Biochemist: The target is a water stress and hypersensitive response domain-containing protein from Pseudomonadaceae, possibly just one domain of it, and the binder is a 69-residue minibinder.

Target: MCSRVSKPRIFGLWLMTFLASTAASTSWADEAFQPPVLELTQVEISKAGLLEQDFVLHFRISNPNESKLPVRGLAYKVHLEDIELVNDGESRQSFTVPAHGHQEFEVPVTTNLWRRMKPLVKLLKKAEEPISYQVSGEVKTGRLFGRKVPFFHNGELARGEMVASNH

Starting binder: SEEELERRIEELERALRENGKDDPLRAAGLDLAIAYAEYEYLGGRGGSPRRRRLARRAAEVLDRFVERL

This is the structural model for those sequences.
Amino acid sequence: MCSRVSKPRIFGLWLMTFLASTAASTSWADEAFQPPVLELTQVEISKAGLLEQDFVLHFRISNPNESKLPVRGLAYKVHLEDIELVNDGESRQSFTVPAHGHQEFEVPVTTNLWRRMKPLVKLLKKAEEPISYQVSGEVKTGRLFGRKVPFFHNGELARGEMVASNH
Amino acid sequence: SEEELERRIEELERALRENGKDDPLRAAGLDLAIAYAEYEYLGGRGGSPRRRRLARRAAEVLDRFVERL
Repeated sequence: MCSRVSKPRIFGLWLMTFLASTAASTSWADEAFQPPVLELTQVEISKAGLLEQDFVLHFRISNPNESKLPVRGLAYKVHLEDIELVNDGESRQSFTVPAHGHQEFEVPVTTNLWRRMKPLVKLLKKAEEPISYQVSGEVKTGRLFGRKVPFFHNGELARGEMVASNH
Repeated sequence: SEEELERRIEELERALRENGKDDPLRAAGLDLAIAYAEYEYLGGRGGSPRRRRLARRAAEVLDRFVERL
């Protein structure tokens, strides 16, 4: 039974919990290195054979840190809702993301969609927009024995609002 | 385009009628799935009643294709 009326003891505990959470969030953790944010901005199909399907993933990587983020490689996974679109994605592209800046880039991918075709078609047939996605993995930030910086991001691909913004 | 989507619908419908041909069926199914994705998710927002009817027709044919997988 759900009641919206007055839980004074619970309300009081909620306020104390909120204040305690606020106090805990004011410490030194704000100075720590923050992982980059990798957004999926477009999925483009470039070639579709019976054995393998080629497409191009459009990414935007954002650097929330005070220093430049040198990128020397990327290992990633992409899910569209419950569908694993890419499990072992890799890119060897090199560039530097400015402090508090961003960079857009494209990654070609070859895969076999047949095992995922049923759920993928069901996803395509939904009337609802947008499509939820997850991107996770590691950014390689150095040339030799470079550091690997993990990332994880949930986002949405909006129908009719996706813009190819590679320039 | 509507013309591209309509063509792919007709190709898959034809392939579904021609029982026992896995490769042509799979090619037509993949082509329609791609065209449908481009039309519904990348081709812009809103739409006329005609656009909605075409999208619904494509979805119905894709259902039949998926059931044959």

Where do they meet?

Structural biologist: The binder's second and third helices lie against a target helix spanning roughly Met117 to Lys125, and against neighboring strands and loops. All structures and binding effects here come from computational prediction, not from experiments.

Biochemist: What happens with A59S and V66S in the binder's third helix?

Structural biologist: Ala59 rests on target Lys125, and Val66 on target Lys118 and Val121. The mutant is predicted to bind far worse, with no reliable placement. Two polar serines may weaken the helix and its nonpolar face, so the starting design remains the current lead.

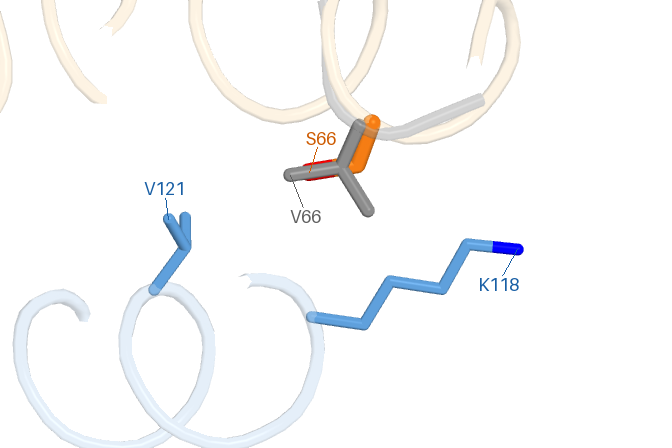
V66S overlaid on the earlier pose near target Lys118 and Val121, with the old side chain gray, the new one orange and target residues blue. In every panel, a dashed line is a polar contact in that particular model; some don't hold up in repeat predictions, and the text doesn't count them.

Biochemist: And V61A with V66I?

Structural biologist: Val61 has no consistent target partner, while Val66 meets Lys118 and Val121. Predicted binding is much weaker, and the pose is uncertain. Ala61 might loosen the binder's own packing, but the contacts don't settle the cause.

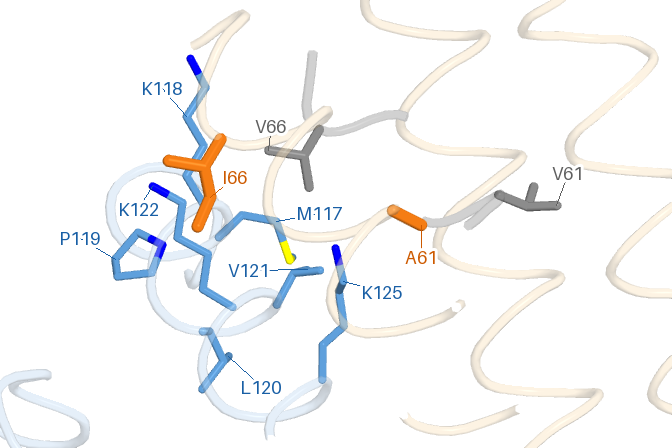
V66I and V61A overlaid on the earlier pose, near target Lys118, Val121 and Lys122.

Biochemist: What about R26Y, I34F and E38R in the second helix?

Structural biologist: Arg26 lies on target Trp114, Ile34 grazes Ile45 and Ala48, and Glu38 has no regular partner. This mutant scores far above the start and becomes the current lead.

The binder shifts, and Tyr26 meets target Gly49, Leu50 and Met117. Phe34 nestles among Val43, Ile45, Phe55, Leu124, Met162, Val163 and Ala164, while Arg38 hydrogen-bonds to the Gly160 backbone. Binder Arg8 and Asp23 also gain hydrogen bonds to the target backbone. Filling a hydrophobic pocket with a ring plausibly helps, though the three substitutions share the credit.

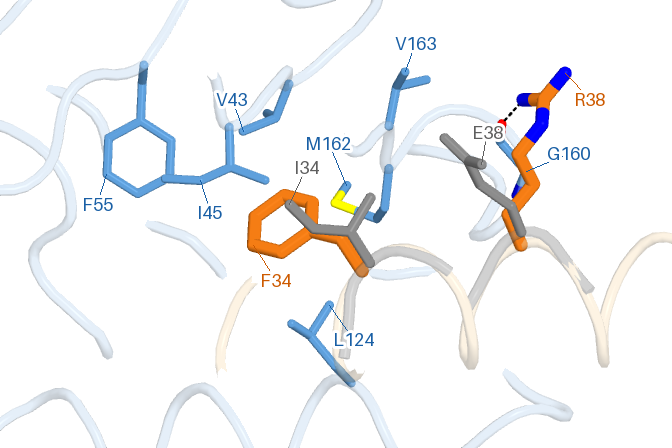
I34F and E38R, with the old binder overlaid on the new pose, near target Ile45, Phe55, Leu124 and Gly160.

Biochemist: How do A27S, E40A and A59Y fare on that design?

Structural biologist: Ala27 and Ala59 just brush target Ala48 and Lys125, respectively, and Glu40 lies against Ala127. Together the substitutions are expected to reduce affinity sharply. No clear pose emerges; tyrosine may be too bulky at 59, but it isn't tested alone.

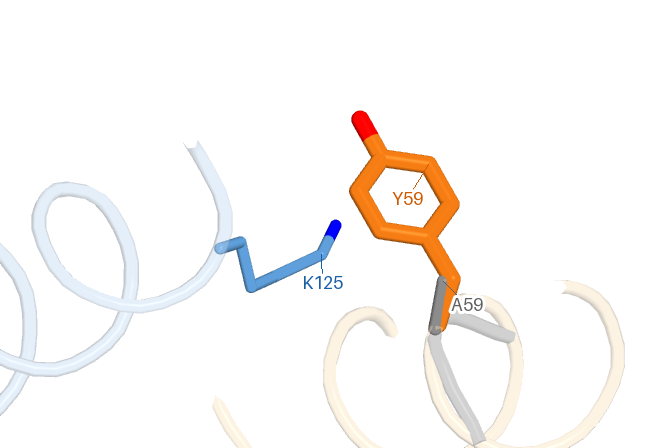
A59Y overlaid on the earlier pose beside target Lys125.

Biochemist: Suppose we take A37I and R38E.

Structural biologist: Ala37 touches target Leu124 and Met162, and Arg38 bonds to Gly160. The mutant scores far below the current lead. Ile37 keeps both partners and adds Arg159, but Glu38 only skims Met162. Glutamate cannot donate a hydrogen bond to a backbone carbonyl as arginine can, which may explain the drop, although crowding by isoleucine is also possible.

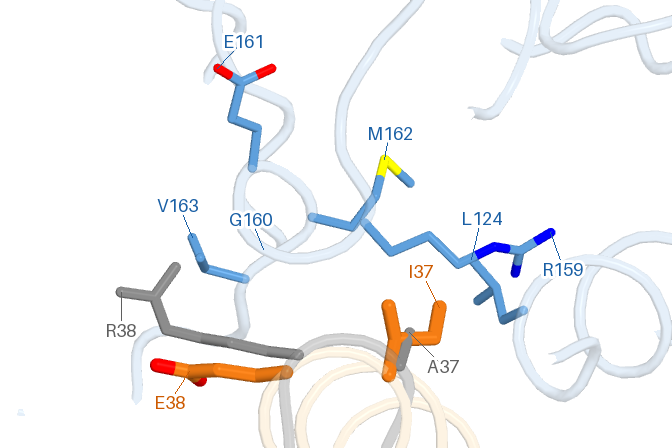
A37I and R38E near target Leu124, Arg159, Gly160 and Met162.

Biochemist: What do K21D, L30F and Y36F do?

Structural biologist: Lys21 is at the fringe of target Leu50, Leu30 contacts Ala48 and Met117, and Tyr36 leans on Lys125. Predicted binding is far weaker. Positions 21 and 36 keep their partners, while Phe30 adds Ile45, Leu113 and Val121. Binder Ala33 loses Val121, so the ring may wedge the helices apart despite its extra contacts.

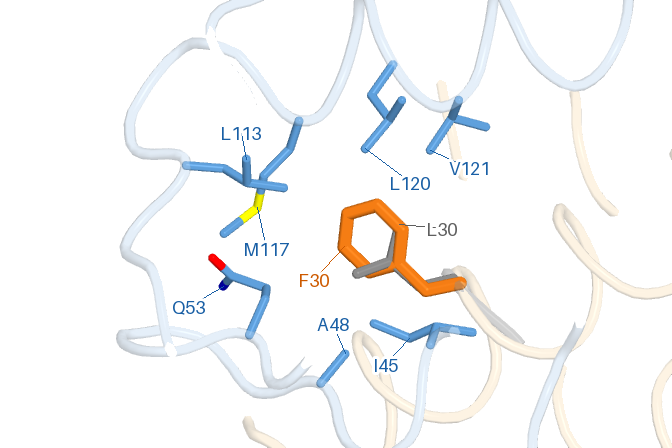
L30F among target Ile45, Ala48, Leu113, Met117 and Val121.

Biochemist: And Y26I with D31N?

Structural biologist: Tyr26 covers target Gly49, Leu50 and Met117, and Asp31 hydrogen-bonds to His167. This mutant is predicted to bind better, and both substitutions carry forward into the current lead.

Ile26 keeps the same three partners, while Asn31 gives up the hydrogen bond and lightly touches Ile45, Ala164 and Ser165. Binder Lys21 settles onto Leu50, and Leu30 leaves Ala48. A compact side chain may fit better at 26, or removing a charge near nonpolar residues may help at 31.

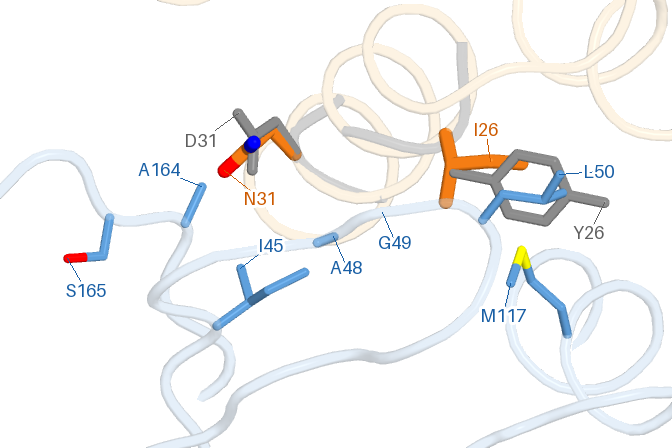
Y26I and D31N near target Gly49, Leu50, Met117, Ala164 and Ser165.

Biochemist: Where do L30I, F34W and V66W take us?

Structural biologist: Leu30 now contacts target Ile45 and Met117, Phe34 fills its pocket, and Val66 sits on Lys118 and Val121. A large loss of affinity is expected, with no dependable pose. Either tryptophan could be too big, and isoleucine's branching could misfit at 30.

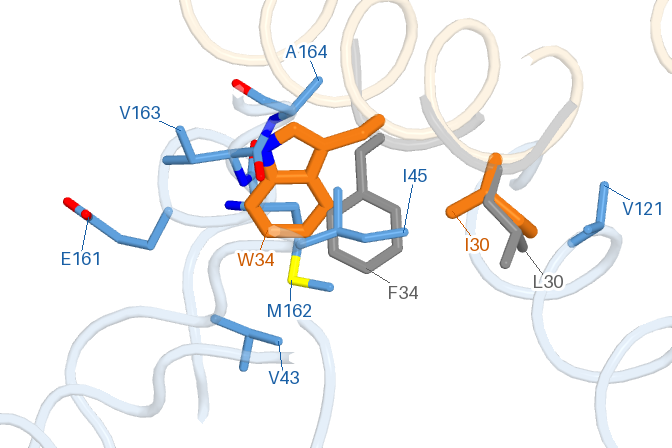
F34W and L30I overlaid on the earlier pose, near target Val43, Ile45, Val121 and Met162.

Biochemist: What about A37S with V66I?

Structural biologist: Ala37 meets target Leu124 and Met162, and Val66 meets Lys118 and Val121. The mutant scores about level with the current lead, which stays. Ser37 retains only Leu124, while Ile66 adds Lys122. Both seem tolerated, though a loss and a gain could cancel.

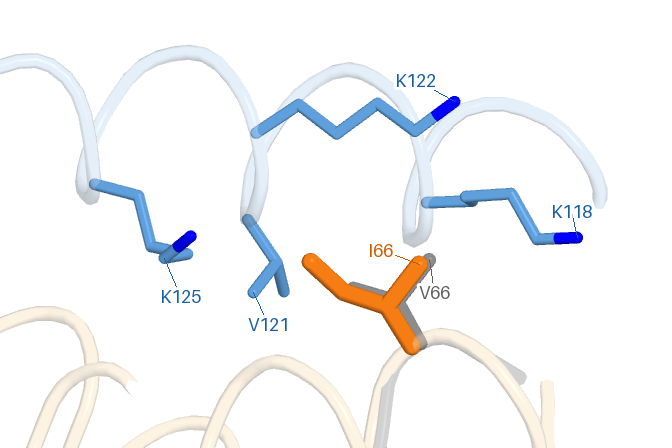
V66I beside target Lys118, Val121, Lys122 and Lys125.

Biochemist: How about D22P and E40T?

Structural biologist: Asp22, in a binder loop, grazes target Leu50, and Glu40 has no stable partner in this design. Predicted binding is essentially unchanged, so neither is kept. Pro22 rests on Leu50 as binder Lys21 lets go, perhaps an even trade, and Thr40 stays clear of the target.

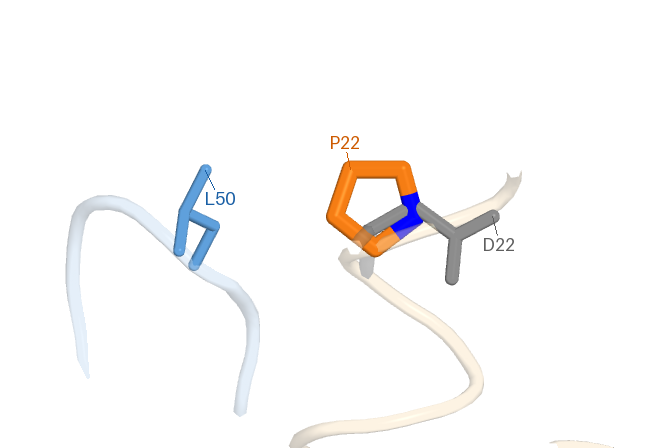
D22P next to target Leu50.

Biochemist: What comes of A33S and L69K?

Structural biologist: Ala33 fits against target Val121 and Leu124, and the terminal Leu69 against Met117 and Lys118. The mutant is predicted to bind much worse. Ser33 keeps its neighbors but puts a hydroxyl on a nonpolar surface. Lys69 loses its contacts, perhaps repelled by the lysine-rich target helix. Either could be costly.

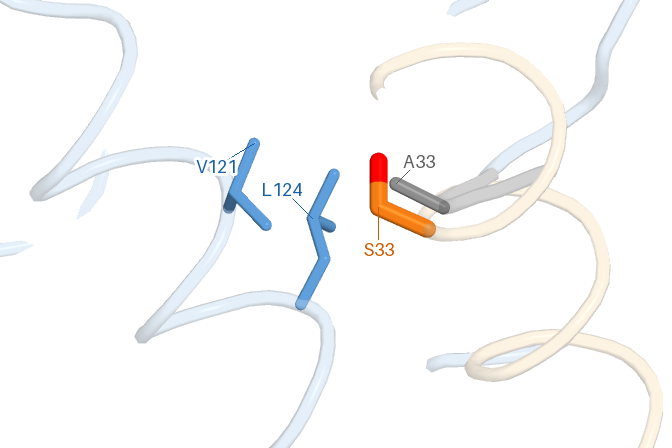
A33S against target Val121 and Leu124.

Biochemist: And D22P combined with V66I?

Structural biologist: Again, Asp22 skims target Leu50, and Val66 touches Lys118 and Val121. No real change in affinity is expected, and the current lead stands. Pro22 picks up Leu50 and Ile66 reaches Lys122, while binder Lys21 and Ala37 each lose a partner. Two neutral results with Ile66 cast suspicion on V61A in the earlier pairing, although that used the starting design.

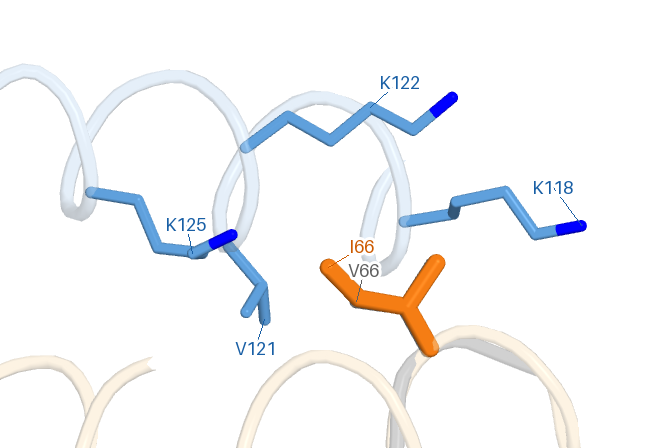
V66I with target Lys118, Val121, Lys122 and Lys125.

Biochemist: What happens with I26T and L62V?

Structural biologist: Ile26 touches target Gly49, Leu50 and Met117, and Leu62 spans Val121 and Lys125. The mutant scores below the current lead. Thr26 retains its partners but is more polar, and the shorter Val62 no longer reaches Val121. Both probably thin the hydrophobic contact.

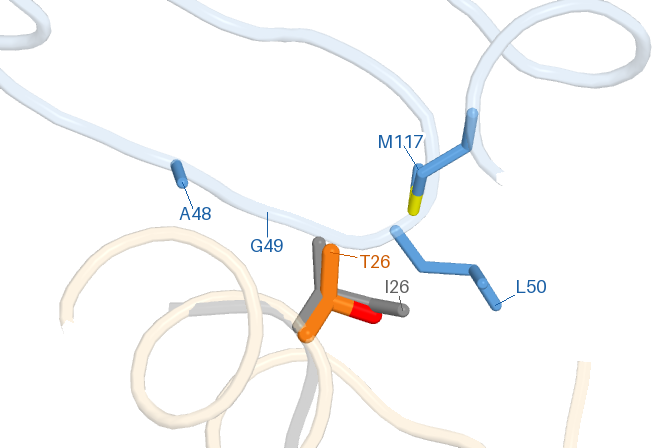
I26T near target Ala48, Gly49, Leu50 and Met117.

Biochemist: Take F34I, R38S and A59F.

Structural biologist: Phe34 occupies the target's pocket, Arg38 bonds to Gly160, and Ala59 brushes Lys125. Predicted binding is much weaker, without a trustworthy pose. Shorter side chains at 34 and 38 probably give up their hold, and a ring at 59 may add crowding.

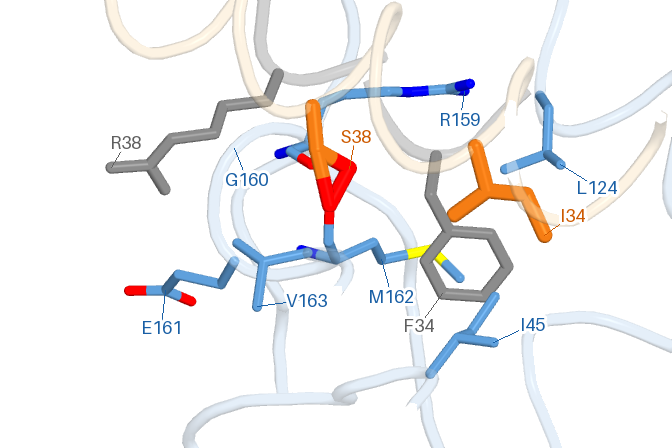
F34I and R38S near target Ile45, Leu124, Gly160 and Met162.

Biochemist: What about I26L and D63L?

Structural biologist: Ile26 lies on target Gly49, Leu50 and Met117, and Asp63 forms a salt bridge with Lys125. The pair is expected to reduce affinity greatly, and the binder finds no definite position. Leucine cannot make that salt bridge, a plausible cause, though the altered shape at 26 may contribute.

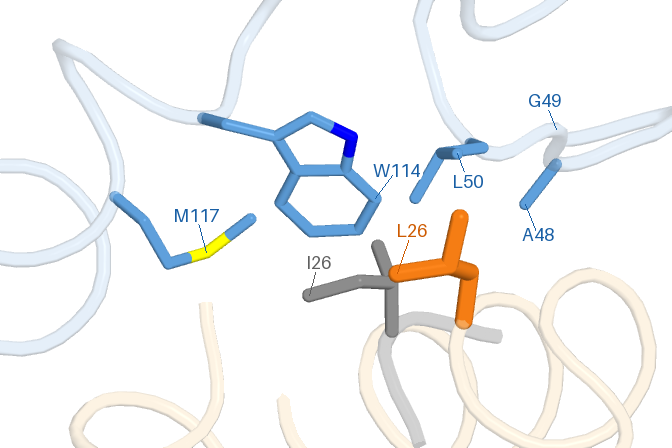
I26L near target Gly49, Leu50, Trp114 and Met117.

Biochemist: And R8K, L30E and G44N?

Structural biologist: Arg8 hydrogen-bonds to target Asn166, Leu30 contacts Ile45 and Met117, and Gly44 just reaches Glu128. This mutant scores far below the current lead, and its placement is unresolved. Burying glutamate among nonpolar residues is the likeliest penalty, but the other two aren't excluded.

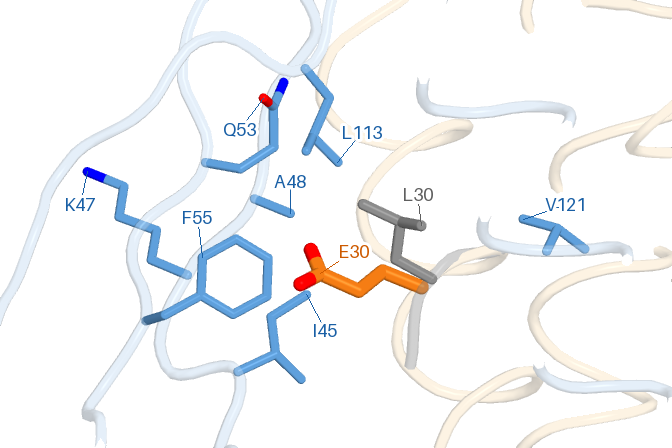
L30E overlaid on the earlier pose, near target Ile45, Ala48, Phe55 and Val121.

Biochemist: What do F34I and R38S do with Ala59 left in place?

Structural biologist: Phe34 again starts in the pocket, with Arg38 on target Gly160. The mutant is predicted to bind far worse. Ile34 keeps Ile45 and Met162 through Ala164 but loses Val43, Phe55 and Leu124, and Ser38 makes no hydrogen bond to Gly160. This pair thus suffices for a large predicted loss, while adding A59F appears to unsettle the pose too.

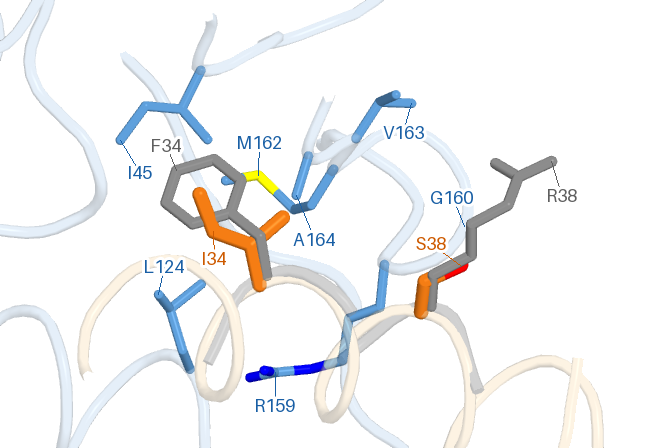
F34I and R38S beside target Ile45, Leu124, Gly160, Met162 and Ala164.

Biochemist: Which design comes out best overall?

Structural biologist: The one carrying R26I, D31N, I34F and E38R. It is predicted to bind far better than the start, with a confidently modelled interface.

Final binder: SEEELERRIEELERALRENGKDDPLIAAGLNLAFAYARYEYLGGRGGSPRRRRLARRAAEVLDRFVERL

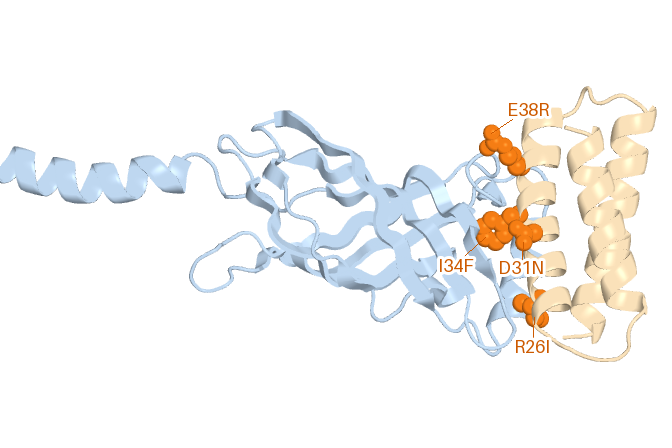
The whole final complex, with the target pale blue, the binder pale orange and side chains that differ from the start as orange spheres.

Biochemist: So what does this target want from a binder?

Structural biologist: The predictions favor a hydrophobic center: Phe34 in the pocket between the target's strands and Leu124, Leu30 on Ile45 and Met117, and Ile26 against Leu50, with small residues at binder positions 33 and 37. From the third helix and tail, Leu62, Phe65, valine or isoleucine at 66, and Leu69 cover the target helix around Met117 and Val121. At the rim, they favor binder Arg38 reaching the Gly160 backbone and Asp63 pairing with Lys125.

They disfavor rings at 30 or 59, tryptophan at 34 or 66, charge at 30 or 69, and shortening 34, 38 or 62. Since substitutions come in groups, those single-position warnings are inferences, and the best-supported lesson is to keep Phe34 and Arg38 together.